# Mutating an antibody Fv against holo-[acyl-carrier-protein] synthase

The target is holo-[acyl-carrier-protein] synthase: MIKGIGIDIIEVVRIKKAVEKNSRFLQRIFTENEIKYFEENSLQTVSIAGNFAAKEAVVKALGTGLRAFSWTEMEIQRNSLGKPSVVLYGRAKRVAETLGVHQMLITISHSKDYAVAQAIALENLQPIKGSVEIYENCK

The starting Fv, with VH and VL each numbered sequentially: VH: EVQLVQSGAEVKKPGASVKVSCKASGYKRTLGVIHWVRQAPGQGLEWIGGIYAVFQIKVYRRKFQGRVTMTADTSTSTVYMELSSLRSEDTAVYYCAREGYSGSFDVWGQGTLVTVSS VL: DVQVTQSPSSLSASVGDRVTITCRSSQSLLDDNGKNYLSWYLHKPGKAPQLLIYEASKRASGVPDRFSGSGSGTDFTLTISSLQPEDFATYYCMQLLYWPVTFGQGTKVEIK

Structure prediction before any mutation:
Amino acid sequence: MIKGIGIDIIEVVRIKKAVEKNSRFLQRIFTENEIKYFEENSLQTVSIAGNFAAKEAVVKALGTGLRAFSWTEMEIQRNSLGKPSVVLYGRAKRVAETLGVHQMLITISHSKDYAVAQAIALENLQPIKGSVEIYENCK
Amino acid sequence: EVQLVQSGAEVKKPGASVKVSCKASGYKRTLGVIHWVRQAPGQGLEWIGGIYAVFQIKVYRRKFQGRVTMTADTSTSTVYMELSSLRSEDTAVYYCAREGYSGSFDVWGQGTLVTVSS
Amino acid sequence: DVQVTQSPSSLSASVGDRVTITCRSSQSLLDDNGKNYLSWYLHKPGKAPQLLIYEASKRASGVPDRFSGSGSGTDFTLTISSLQPEDFATYYCMQLLYWPVTFGQGTKVEIK
């Protein structure tokens, strides 16, 4: 059952401007693991914008705004094939659980100048329906 | 562990340019955010600017704006700082340094002496 | 630009002495995340600077226990509890909360 949907679009140039204005911008938005991933995989600014848009979309899909938790309680991860997923920590995880959200699907697309992301918040699926399970790292 | 290895000492005449390299080497070769800091004889440390190497985003101290260019070649894990229109007061040891996640400079290059003399 | 001012500019001390260096910032270095973006460096002639303290109070890896940092907001202190022969050097504080990055003018610790 779909509990919520969110979409966000962002101009890539806004990331550059934010970094130029605020020395702590990336650390306020992204986890240390996300920053390491960007650096180790040589991801361009457009990919950073994609992760930001994905976090915005997740917030919109939950419908609670950011007063309930921080940006760094959402972590965009990628598997060995580059498929994005989101892991929720701390208050973000507790908000999702309270809302009955047990799975969050995300997708990210970008062009030269823009990044867009969509998030779908799901209630758990029944086991015999070919279920998709969220693996969450509680730590 | 990351080490930053800089290019060798240079002697330049006033009005020339100098380009100093800073290569990440060792076990992990990721560049991260690389800053450039100099120390003129008898002076303290002075920040010149920084580059988000992978993202190619640069921030320069205002007094160097227009004279400094920082670039990165991520394929070789190397950052460059070029300073143009050199003057005698640009004589200094130039360091590259990596910014850690904590907002500090945790790894430093060995320094490059640039001497500007007529 | 955020000014960071060290005191004293120099001092003379003997091995075993307790040394205190202060750093004052023209703006608070305490970010909304509760961290202070002030760090301390040791610099000897002919050597690269070495990180001693980050986030005002945390020792960098491999830095001896005799080095400690304290303070928050605008006032910060580096303390060397028992000065060793290798500690005679120039010390710098640095802020990285705001562009441009700024250093204190340095404090030279000399043997008495």

All structures and binding effects here are computed rather than measured, and they may be mistaken.

## CDR-L3 and CDR-H2

The predicted effect of VL W99F on binding is unfavorable. In the starting design, our first reference, this CDR-L3 tryptophan rests against target S23 and hydrogen-bonds to the backbone of target V19 and E20. The mutant cannot be placed reliably, but phenylalanine's lack of a ring NH to donate is a plausible cause.

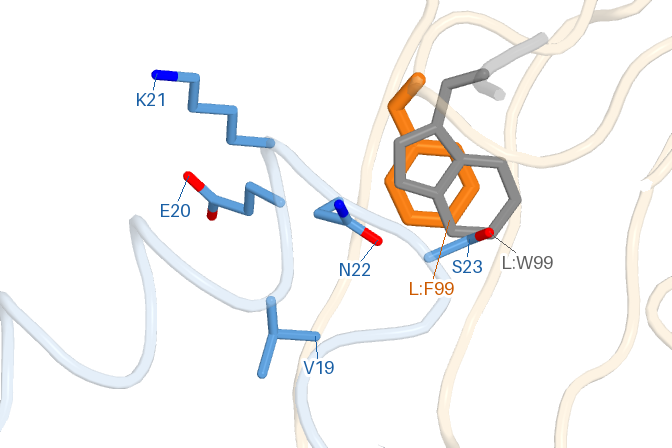
VL W99F beside target V19 to S23, with the old side chain gray, the new one orange and target residues blue. Each close-up shows one of several predicted models, with close polar atoms joined by dashes; the description keeps to bonds found in a majority of the models.

For VH F55Y + VL Y37D, predicted affinity declines sharply. In the reference, VH F55 of CDR-H2 sits among hydrophobic target residues L26, F38 and I48, while VL Y37 of CDR-L1 lies against target R24. No dependable pose emerges. Burying a hydroxyl or removing an aromatic face could each be costly.

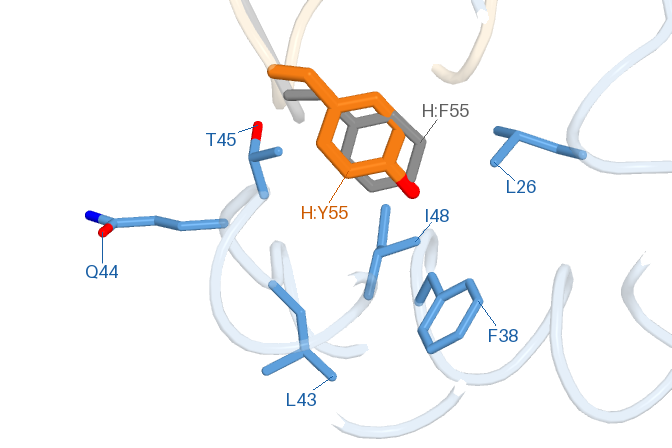
VH F55Y with target L26, F38, T45 and I48.

Taken as a pair, VH G32A + VL Y98R is expected to bind less tightly than the reference. The original residues only graze target E39 and S23, respectively, and the mutant's placement is uncertain, so the contacts do not explain the loss.

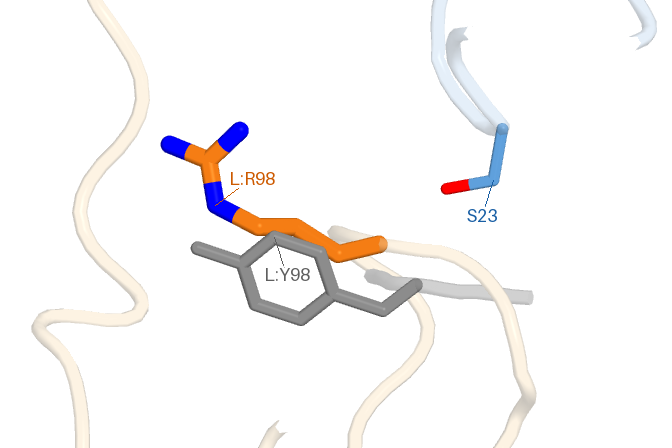
VL Y98R beside target S23.

The computed effect of VH F55W on binding is favorable, and this mutant becomes the reference. Tryptophan keeps target L26 and I48, leaves F38, and spreads over Q44 and T45. A hydrogen bond to the target L43 backbone replaces one from its own backbone to target T45. The site seems to suit a broad ring carrying a donor, even though VH V54 loses target L43 and VL W99 loses its bond to target E20.

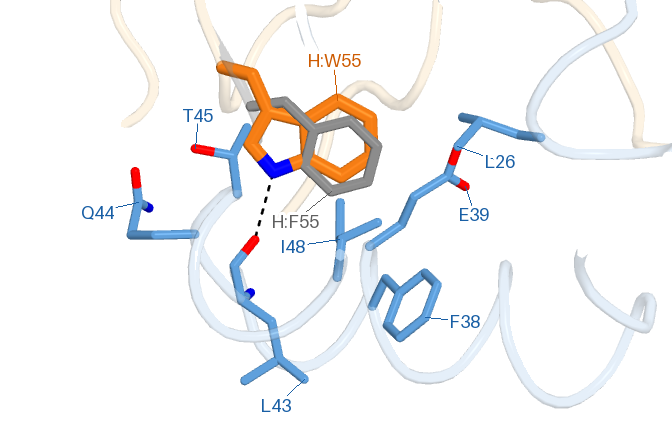
VH F55W with target L26, F38, L43, Q44, T45 and I48.

## The VH loops and the target's acidic residues

For VH G32E + VH Y101E, modelled affinity falls steeply. VH Y101 of CDR-H3 normally covers target Q27, T31, E32 and I35 and hydrogen-bonds to the target backbone at F30 and E32. The mutant has no trustworthy pose. It removes that ring and introduces carboxylates near target E39 and E32, probably combining lost packing with repulsion.

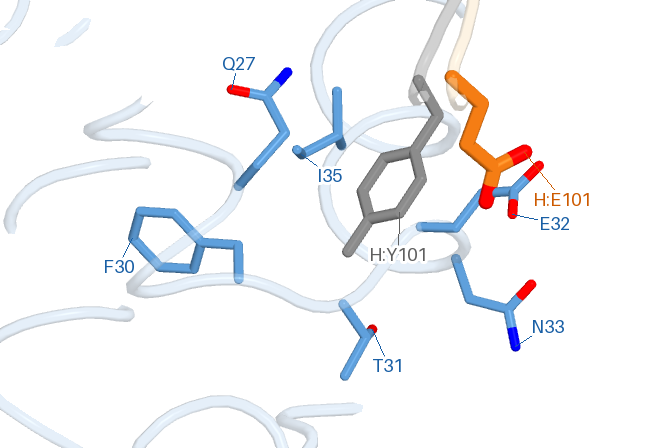
VH Y101E, laid onto the reference pose, with target Q27, F30, T31, E32 and I35.

The VH R29K + VH W55F mutant is predicted to bind less tightly than the reference. VH position 29 gives up a marginal contact with target E40. Phenylalanine returns to target L26, F38 and I48, losing the Q44 and T45 packing and the L43 hydrogen bond. VL W99 gains contacts with target E20 and K21, but undoing the earlier tryptophan mutation probably costs more.

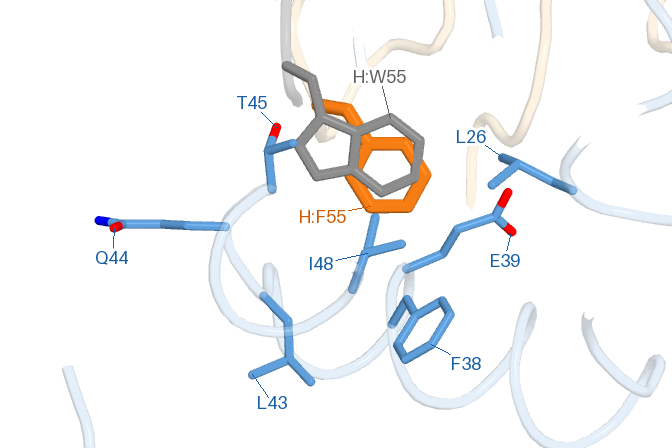
VH W55F with target L26, F38, L43, Q44, T45 and I48.

## Around target K16 to L26

VL L96M has a favorable predicted effect on binding and is carried forward. Both residues lie against target R24 and use their backbone to hydrogen-bond with target S23 and R24. Elsewhere, VL W99 regains its bond to target E20, and VH T30 loses contact with target E39. Flexible methionine may let CDR-L3 settle better, although its own contacts show no difference.

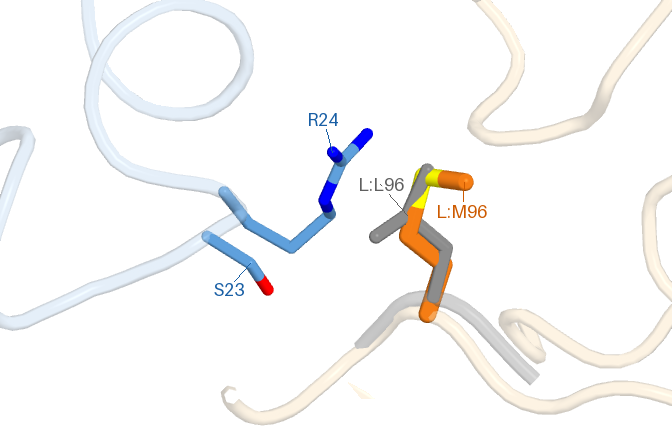
VL L96M beside target S23 and R24.

For VH W55M + VH E99W, computed affinity drops greatly. The pair removes both the indole that bonds to target L43 and the CDR-H3 carboxylate that forms a salt bridge with target R24. The new pose is unresolved, and either loss could be responsible.

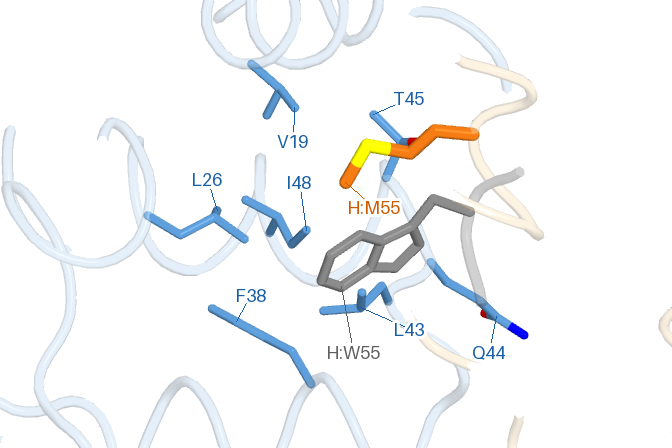
VH W55M with target L26, F38, L43, T45 and I48.

Taken together, VH T30K + VH I57K is expected to bind far less tightly than the reference. VH T30 ordinarily touches target E40, and VH I57 leans on target K16 and V19. The mutant cannot be positioned with confidence, but lysine at VH 57 would plausibly suit neither the like charge nor the nonpolar valine.

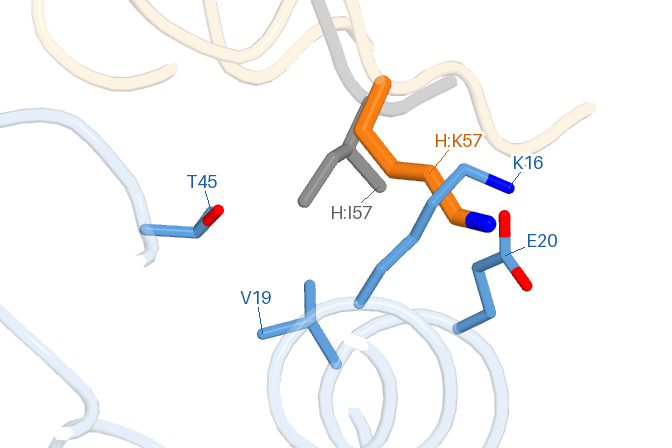
VH I57K, laid onto the reference pose, with target K16, V19, E20 and T45.

## The rim of the interface and neighboring loops

The modelled effect of VH R29K + VH V54T on binding is favorable, and both mutations join the reference. VH position 29 has no stable target contact before or after, and threonine meets target S42 just as valine does. A hydroxyl may suit that polar neighbor, but the contacts neither explain the gain nor assign it to one mutation.

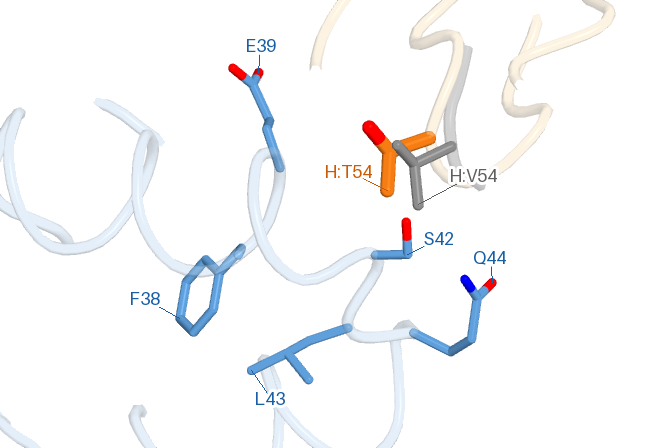
VH V54T with target F38, E39, S42, L43 and Q44.

For VL N33D + VL L97D, predicted affinity declines markedly. VL position 33, previously without a steady partner, now brushes target Q27. Aspartate at VL 97 keeps the backbone hydrogen bond to target S23 but loses leucine's packing against target R24, while VL D31 gains packing against target R24 and R28. Either added charge could carry the penalty.

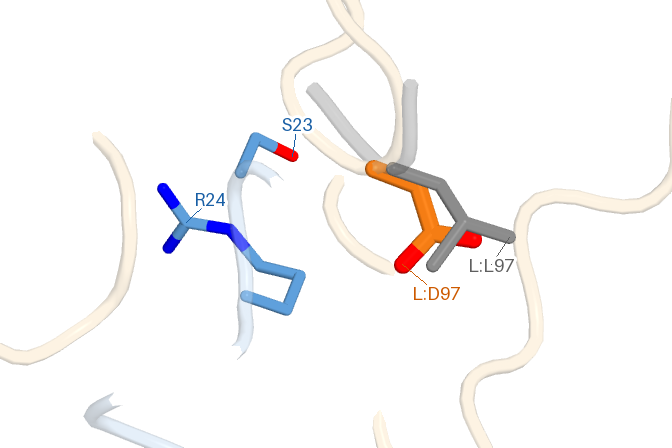
VL L97D beside target S23 and R24.

The VH K28T + VL N33D mutant is expected to bind less tightly than the reference. Neither position holds the target steadily before or after. However, VH Y101 loses its packing against target Q27 and T31 and its bond to the target F30 backbone, which suggests an indirect effect.

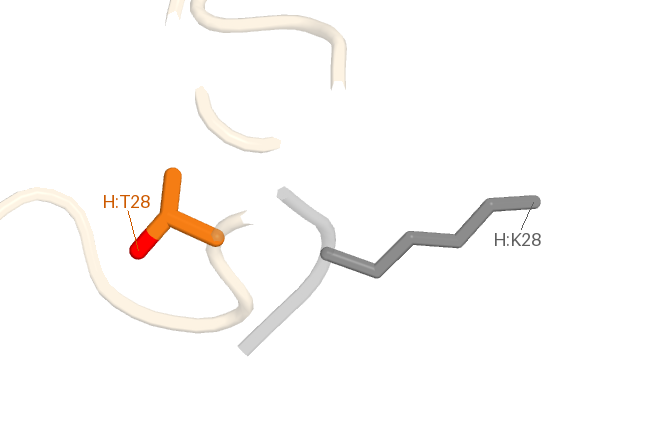
VH K28T, with the old binder laid onto the new pose and no target residue near enough to draw.

The computed effect of VH Y52F + VL Y37D on binding is unfavorable. Phenylalanine preserves the contacts with target V19 and L26. Aspartate trades ring packing for a salt bridge with target R24, while VL M96 loses both its contacts with that arginine. VH E99 and VH Y101 gain hydrogen bonds to target Q27 and R24, respectively, and the salt bridge to target R28 passes from VL D31 to VL D32. The new polar contacts apparently do not repay what is lost.

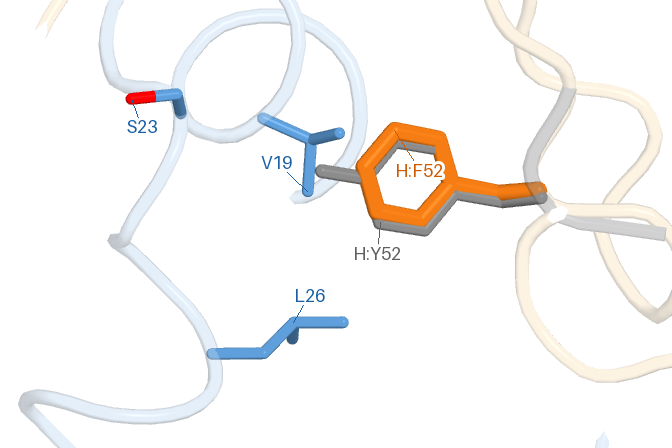
VH Y52F with target V19, S23 and L26.

For VH T30K + VH I57Y, modelled affinity falls sharply. In the current reference, VH T30 contacts target E39 and VH I57 contacts target K16 and V19; the mutant yields no reliable pose. Tyrosine may be too bulky here. Yet both mutants at VH 57 also carry VH T30K, which could equally explain both losses.

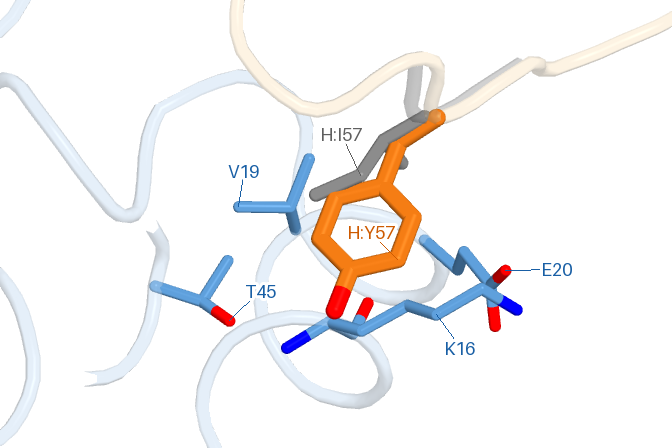
VH I57Y, laid onto the reference pose, with target K16, V19, E20 and T45.

Taken as a pair, VH K28T + VL L97D is predicted to bind more tightly than the reference, which it replaces. VH position 28 still has no steady partner. VL D97 again keeps the backbone bond to target S23 and gives up packing against target R24. VH Y101 gains a bond to the target E32 backbone, while VL D31 loses its salt bridge with target R28. These exchanges do not clearly explain the gain. Each mutation fares poorly when paired with VL N33D, so suspicion falls on that shared partner.

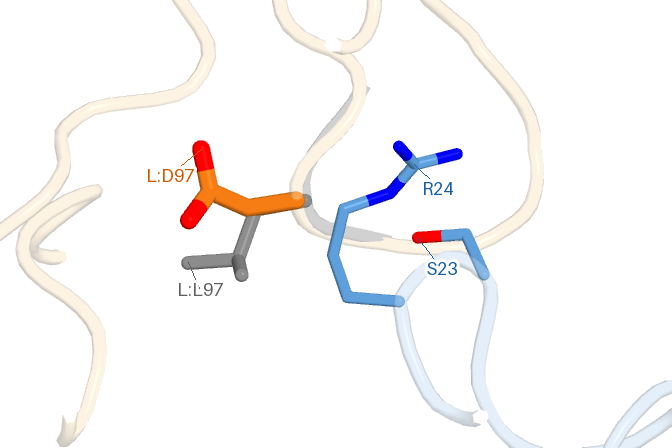
VL L97D with target S23 and R24.

The predicted effect of VL N33D alone on binding is strongly unfavorable. Asparagine skims target Q27, R28 and S70, whereas aspartate skims only Q27. VL D31 gains contacts with target R24 and R28, but VH W55 loses target E39, and VH Y101 again loses target F30 and T31. Another carboxylate beside VL D31 and VL D32 may shift how the Fv sits.

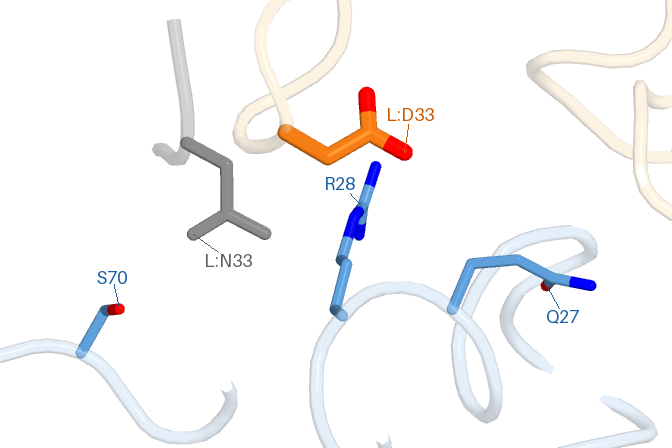
VL N33D with target Q27, R28 and S70.

## The whole interface

The best design carries VH K28T + R29K + V54T + F55W and VL L96M + L97D. Its interface is confidently modelled, and it is predicted to bind far better than the start.

Its sequence is: VH: EVQLVQSGAEVKKPGASVKVSCKASGYTKTLGVIHWVRQAPGQGLEWIGGIYATWQIKVYRRKFQGRVTMTADTSTSTVYMELSSLRSEDTAVYYCAREGYSGSFDVWGQGTLVTVSS VL: DVQVTQSPSSLSASVGDRVTITCRSSQSLLDDNGKNYLSWYLHKPGKAPQLLIYEASKRASGVPDRFSGSGSGTDFTLTISSLQPEDFATYYCMQMDYWPVTFGQGTKVEIK

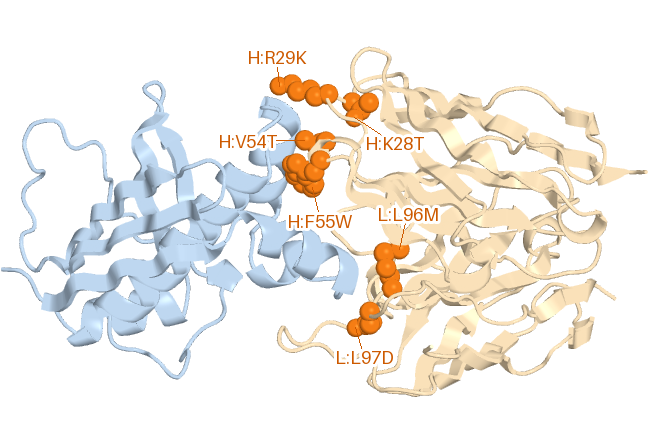
The final complex, with the target pale blue, the binder pale orange and the mutated side chains as orange spheres.

The predictions favor aromatic side chains that both pack and donate a hydrogen bond to the target backbone. Single mutations support tryptophan at VH 55, by target L26, L43 and I48, and at VL 99, by target V19 and E20. Tyrosine at VH 101 appears to play the same role around target F30.

Around target S23 and R24, the favored arrangement combines CDR-L3 backbone hydrogen bonds with methionine at VL 96, tyrosine at VL 37 and glutamate at VH 99. VL 97 can accept aspartate, keeping its backbone bond. VH Y52 and VH I57 supply nonpolar cover for target V19, though neither is tested alone.

The predictions argue against shrinking either tryptophan to phenylalanine and against aspartate at VL 33. With less certainty, since the evidence comes from pairs, they also discourage lysine at VH 30, aspartate at VL 37, and acidic residues facing target E32 and E39.